Side-chain substitutions in a minibinder for ADP-ribosyl-(dinitrogen reductase) hydrolase

The target is ADP-ribosyl-(dinitrogen reductase) hydrolase from Xanthomonadaceae, or possibly one domain of it. Its binding site combines part of a helix, some strand residues and several loops.

Target sequence: MVYIHSTARRNGPGIVSKEFKISAKVLEKLREKHGVSREEVHEAFLNRTGPMFSDDREDHRTDPPTMWFCSVTDRNRILKVLYVEREDFFYIKSAYCPTDGSDDLYVKLCAREGVTISLP

The starting design, a helical minibinder of 72 residues: NMTPDEKELKQSFDNLADRLRMVPGATEADIAKLEAAYQKYLEKLKSGEMSLQDTVAELRQAMIAIRRAKRQ

All structures and binding changes here are predicted by a model, not measured. Each variant is made from the baseline, the best design so far, and compared with it.

Glu8, in the binder's first helix, rests against target Val115 and Thr116 and hydrogen-bonds to the latter's backbone. How would serine in place of Glu8 change engagement with the target?

Result: It greatly strengthens predicted engagement and enters the baseline. Serine keeps the hydrogen bond without the packing, and binder Arg68 gains a salt bridge to target Asp74, though some other contacts lapse. A small neutral residue may supply the bond without the cost of burying a charge.

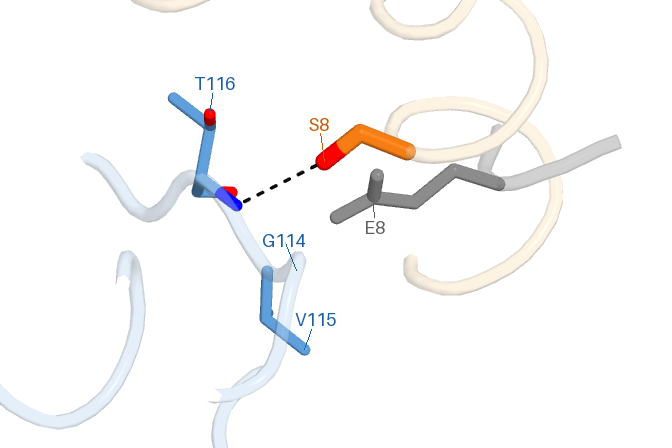
Serine (orange) in place of Glu8 (gray), with target Gly114, Val115 and Thr116 (blue). Each close-up shows one of several predicted models, with close polar atoms joined by dashes; the text counts only contacts that most of the models share.

Ala57, in the binder's third helix, only grazes target Ser118. Is valine in place of Ala57 affinity-enhancing, affinity-reducing or affinity-neutral?

Result: Strongly affinity-reducing, as modelled. Valine grazes the same serine, so the contacts do not explain the drop.

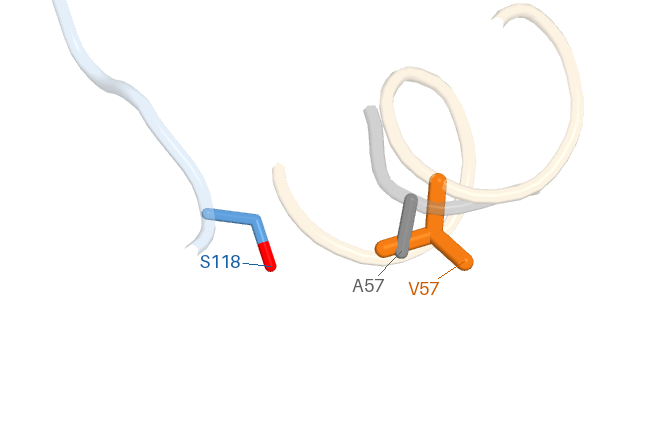
Valine in place of Ala57, with target Ser118.

What verdict describes the binding consequence of leucine in place of Ala57, again beside target Ser118?

Result: Decline, predicted to be large. Leucine brushes target Asn76 and binder Met22 meets target Val16, but binder Ser8 loses its hydrogen bond. Added hydrophobic bulk here may shift the binder's seating.

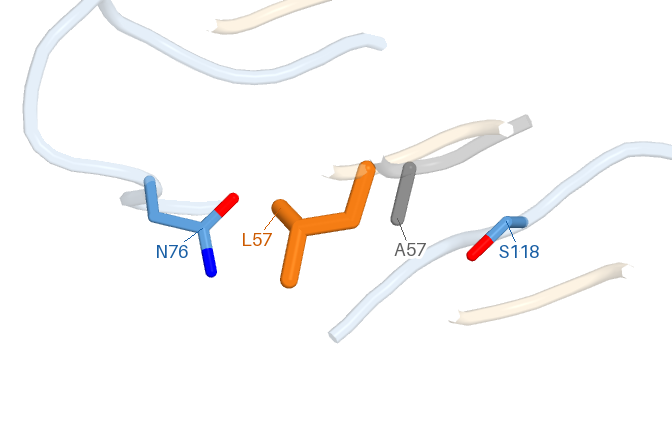
Leucine in place of Ala57, with target Asn76 and Ser118.

Binder Ile64, in the third helix, lies against target Asn47 and Asp74. Is asparagine in place of Ile64 an upgrade?

Result: No, a large predicted downgrade, with no reliable placement of the binder. Isoleucine's nonpolar bulk probably matters even though its partners are polar.

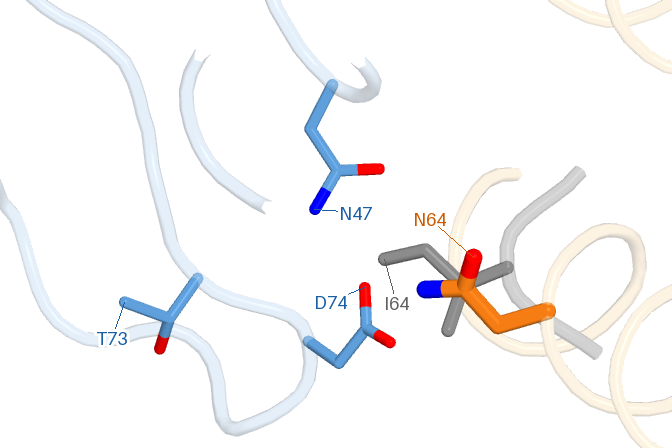
Asparagine in place of Ile64, with target Asn47, Thr73 and Asp74.

Further along that helix, Arg68 packs and forms a salt bridge with target Asp74, while binder Arg71 skims target Glu43 and Asp74. How should a variant with asparagine in place of Arg68 and lysine in place of Arg71 rank?

Result: Far below the baseline in predicted binding. The modelled complex is too uncertain to show contacts, and neither substitution can be blamed alone.

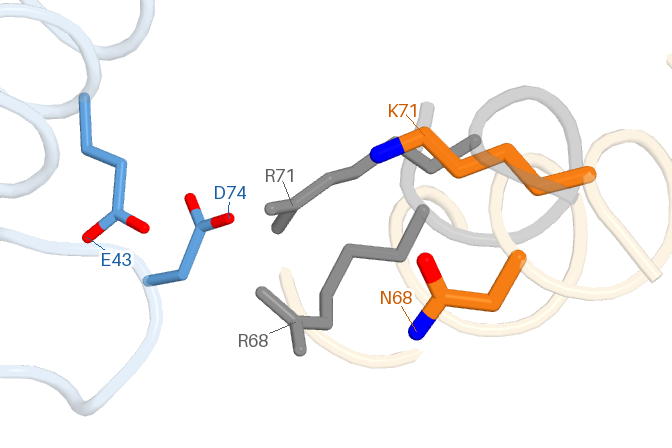
Asparagine in place of Arg68 and lysine in place of Arg71, with target Glu43 and Asp74.

Binder Leu52, early in the third helix, leans on target Thr116. How would alanine in place of Leu52 change engagement?

Result: It greatly strengthens computed engagement and is carried forward. Alanine still touches that threonine, which now hydrogen-bonds to binder Asp5. Binder Arg19 adds contacts with target Leu46 and Arg48, while binder Arg68 loses its salt bridge. The smaller side chain may let the target loop settle more comfortably.

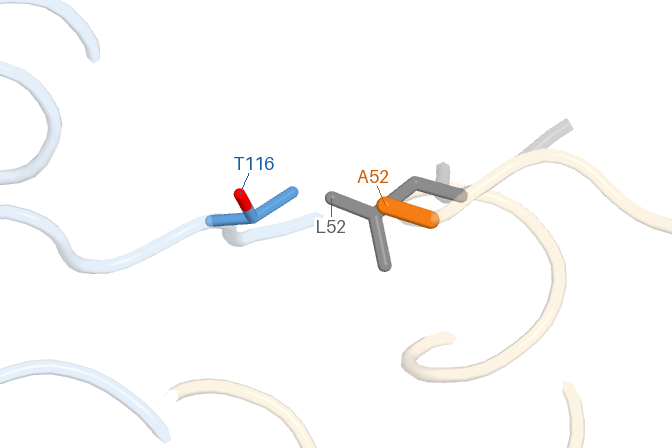
Alanine in place of Leu52, with target Thr116.

In the first helix, binder Ser8 bonds to the backbone of target Thr116, and binder Gln11 scarcely reaches target Val115. How should threonine in place of Ser8, with phenylalanine in place of Gln11, be categorised?

Result: Strongly affinity-reducing in the prediction. Threonine adds a bond to the backbone of target Gly114, and phenylalanine covers target Gly50, Pro51 and Val115, but binder Asp5 loses its bond. Together they may crowd the loop, despite the added contact.

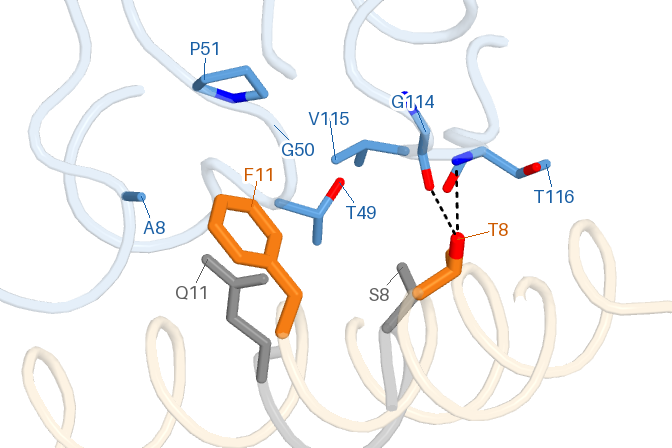
Threonine in place of Ser8 and phenylalanine in place of Gln11, with target Gly50, Pro51 and Gly114 to Thr116.

Binder Met22, in the first helix, touches target Ser17, and binder Ile64 meets target Asn47 and Asp74. What word describes the effect of serine in place of Met22 with threonine in place of Ile64?

Result: Decline, and a steep one in predicted binding, with no dependable bound arrangement. Losing isoleucine is a plausible cause, given the earlier asparagine variant, but this pair does not isolate it.

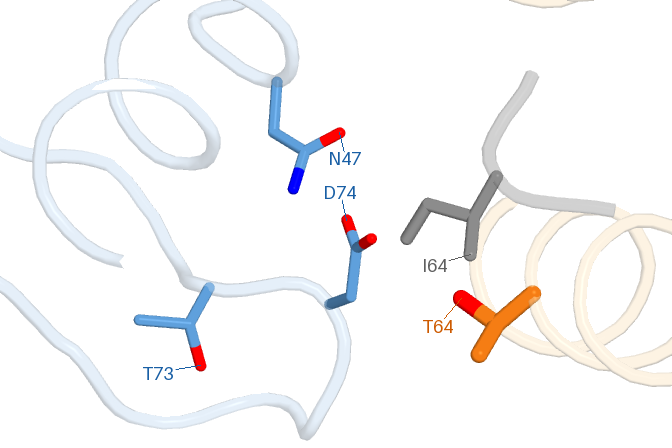
Threonine in place of Ile64, with target Asn47, Thr73 and Asp74.

Binder Val56, in the third helix, sits against target Thr49. Is leucine in place of Val56 an upgrade?

Result: No, a predicted downgrade. Leucine contacts target Thr116, Ile117 and Ser118 instead, and binder Ala52 loses its packing. The shorter valine seems to fit this space better.

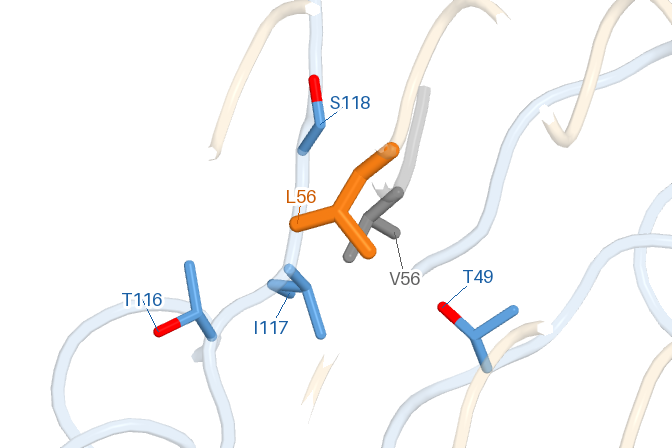
Leucine in place of Val56, with target Thr49 and Thr116 to Ser118.

Binder Arg68 now hydrogen-bonds to the backbone of target Asp74. Where should alanine in place of Arg68 rank?

Result: About level with the baseline in predicted binding, so arginine stays. Alanine makes no lasting contact, suggesting that the bond is dispensable.

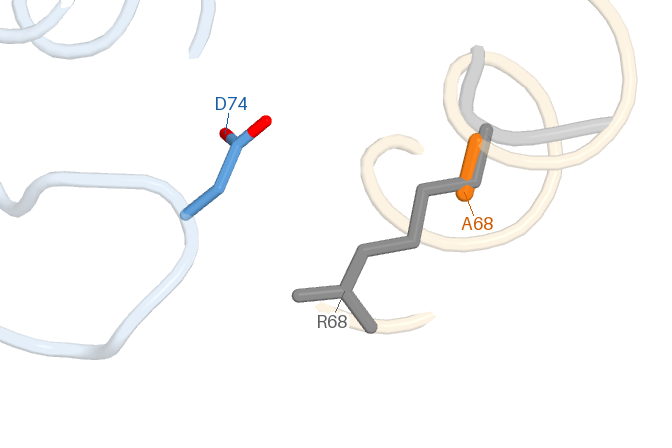
Alanine in place of Arg68, with target Asp74.

In the first helix, binder Asp5 bonds to target Thr116. Binder Arg19 bonds to the backbone of target Phe45, Leu46 and Arg48 and lies against the last two. How would glutamine in place of Asp5, with asparagine in place of Arg19, change engagement?

Result: The pair strengthens predicted engagement, and both join the baseline. Gln5 has no stable partner. Asn19 keeps the contacts with target Phe45 and Leu46 and bonds to target Ser17, while binder Asn15 and Val23 engage target Thr49 and Leu46, respectively. Removing a positive charge beside target Arg48 may help, though neither substitution is tested alone.

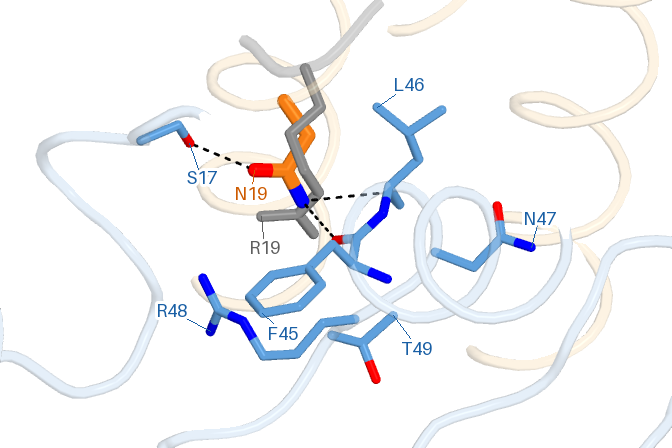
Asparagine in place of Arg19, with target Ser17 and Phe45 to Thr49.

Binder Ser12, in the first helix, nestles against target Thr49. Does histidine in place of Ser12 enhance affinity, reduce it or leave it alone?

Result: It reduces predicted affinity. Histidine bonds to target Thr49 and the Thr116 backbone, but binder Val56 parts from target Thr49 and binder Asn19 loses its bond to target Ser17. The ring may disrupt packing worth more than its new bonds.

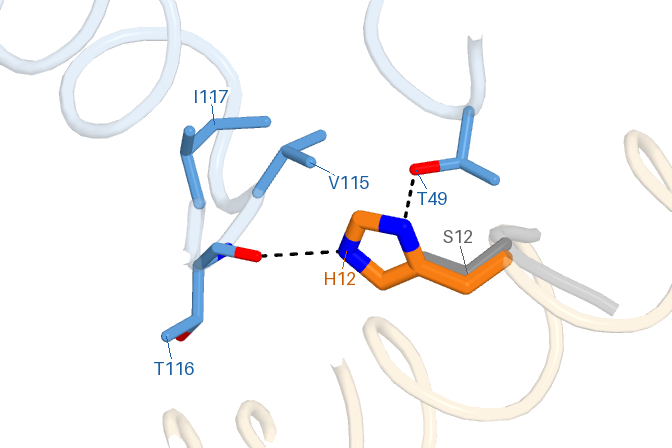
Histidine in place of Ser12, with target Thr49 and Val115 to Ile117.

Binder Asp18, also in the first helix, lightly touches target Ser17. What is the binding consequence of phenylalanine in place of Asp18?

Result: None, or nearly none, is predicted, and the baseline stands. The ring lies on target Asn11 and Ile15, perhaps offsetting the contacts that binder Asn19 and Met22 lose with target Ser17.

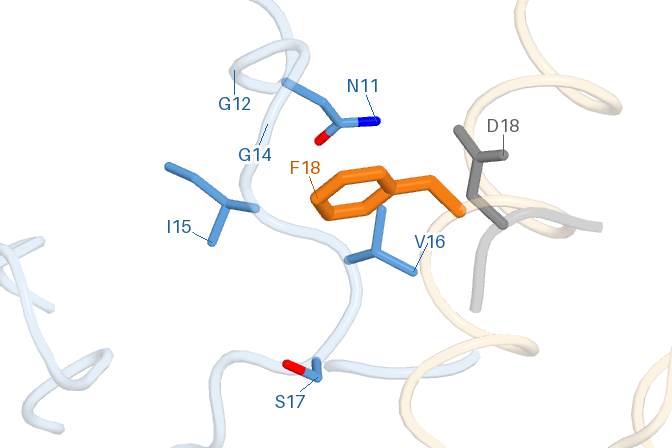
Phenylalanine in place of Asp18, with target Asn11, Ile15 and Ser17.

In the third helix, binder Gln53 rests on target Thr116, and binder Ile64 on target Asn47 and Asp74. Is tryptophan in place of Gln53, with asparagine in place of Ile64, an upgrade?

Result: No, a large computed downgrade. Trp53 engages target Ile117, Ser118 and Leu119, but binder Asn64 misses target Asn47 and binder Met63 leaves target Leu46. Asparagine alone is damaging on an earlier baseline, making it the likelier cause; tryptophan's own effect is unknown.

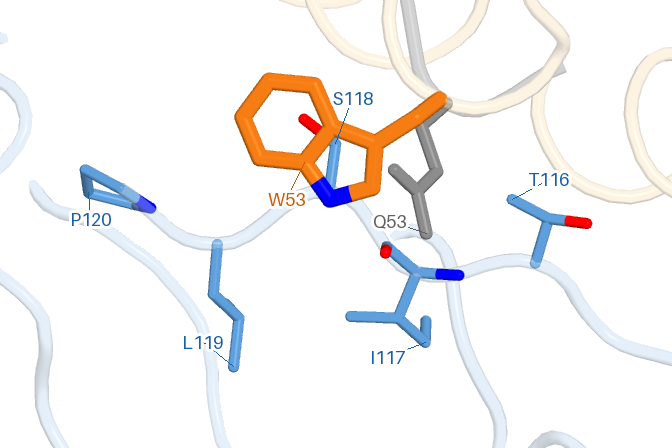
Tryptophan in place of Gln53, with target Thr116 to Pro120.

Binder Ala57 still only grazes target Ser118. How should aspartate in place of Ala57 rank?

Result: Roughly level with the baseline in modelled binding, so alanine stays. Aspartate's contact is equally faint; binder Arg71 gains a salt bridge to target Asp74, and binder Asn19 loses its bond to target Ser17. This suggests that size alone does not explain the valine and leucine results.

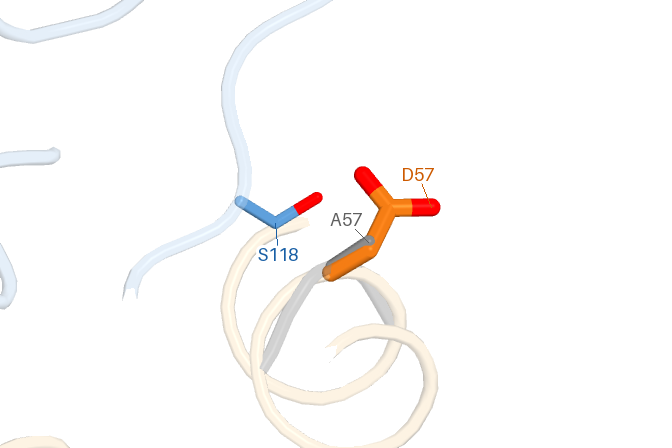
Aspartate in place of Ala57, with target Ser118.

Binder Asn15, in the first helix, touches target Thr49 and bonds to its backbone. How would arginine in place of Asn15 change engagement?

Result: It leaves predicted engagement about unchanged and is not kept. Arginine preserves those contacts and reaches target Gly50 and Pro51, but repulsion from target Arg48 may cancel the gain.

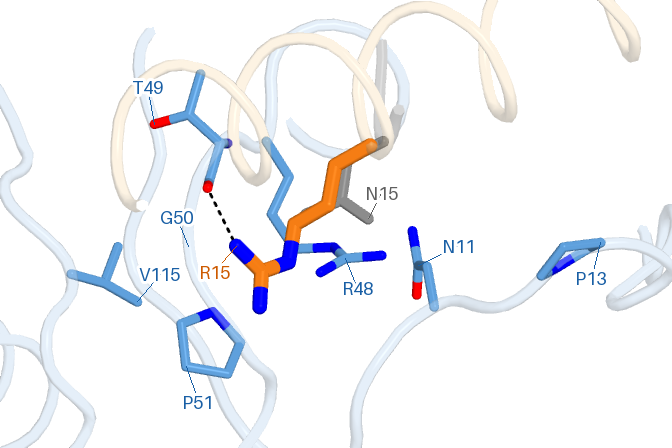
Arginine in place of Asn15, with target Arg48 to Pro51.

Binder Asp18 remains at the fringe of target Ser17. Which affinity category fits glutamine in place of Asp18?

Result: Affinity-neutral, as computed, so aspartate stays. Glutamine bonds to that serine as binder Asn19 releases it, apparently an even trade.

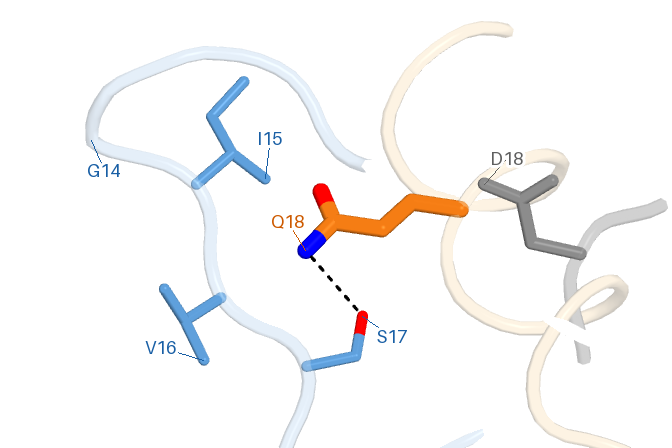
Glutamine in place of Asp18, with target Gly14 to Ser17.

Binder Pro4, early in the first helix, makes glancing contact with target Gly114. What word describes the binding consequence of leucine in place of Pro4?

Result: None of note is predicted, and proline stays. Leucine settles against the glycine, but this contact is probably too peripheral to matter.

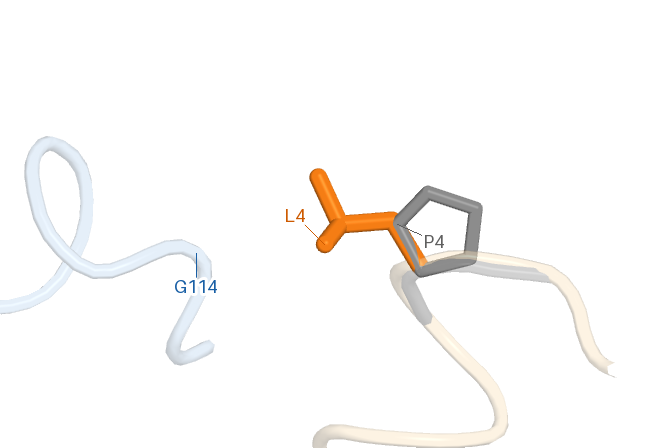
Leucine in place of Pro4, with target Gly114.

The best design overall carries glutamine in place of Asp5, serine in place of Glu8, asparagine in place of Arg19 and alanine in place of Leu52. It ranks far above the start in predicted binding, with a confidently modelled interface.

Its sequence: NMTPQEKSLKQSFDNLADNLRMVPGATEADIAKLEAAYQKYLEKLKSGEMSAQDTVAELRQAMIAIRRAKRQ

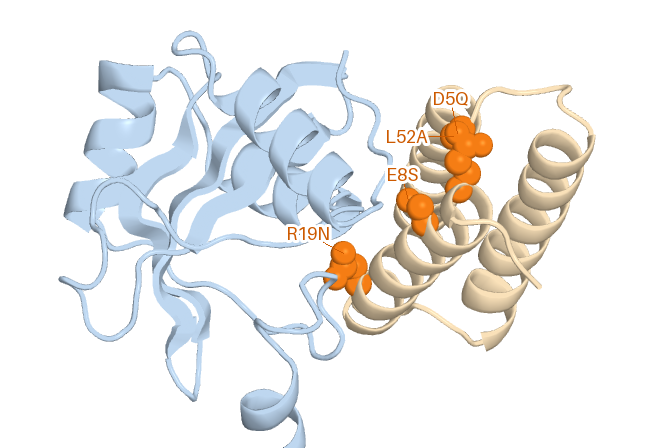
The final complex, with the target pale blue, the binder pale orange and side chains that differ from the start as orange spheres.

The predictions favor small binder residues beside target Thr116: serine at position 8 for a backbone hydrogen bond and alanine at 52 for packing. Around target Thr49, they prefer the binder's compact Ser12 and Val56 to the larger residues tried, with Asn15 and Leu16 completing the patch. Neutral, polar Asn19 appears to suit the backbone near target Arg48, although its benefit is seen only alongside binder Gln5.

Against target Leu46, Asn47 and Asp74, the modelled interface rests on binder Arg60, Met63, Ile64 and Arg67, which combine nonpolar packing with hydrogen bonds and a salt bridge from Arg67. Of these only Ile64 is varied, and every variant that makes it polar fares far worse. The predictions also disfavor larger hydrophobic residues at binder position 57, while the single substitutions tried at 4, 15, 18 and 68 change little. Overall, they favor preserving the close fit of the two helices over adding bulk for extra contacts.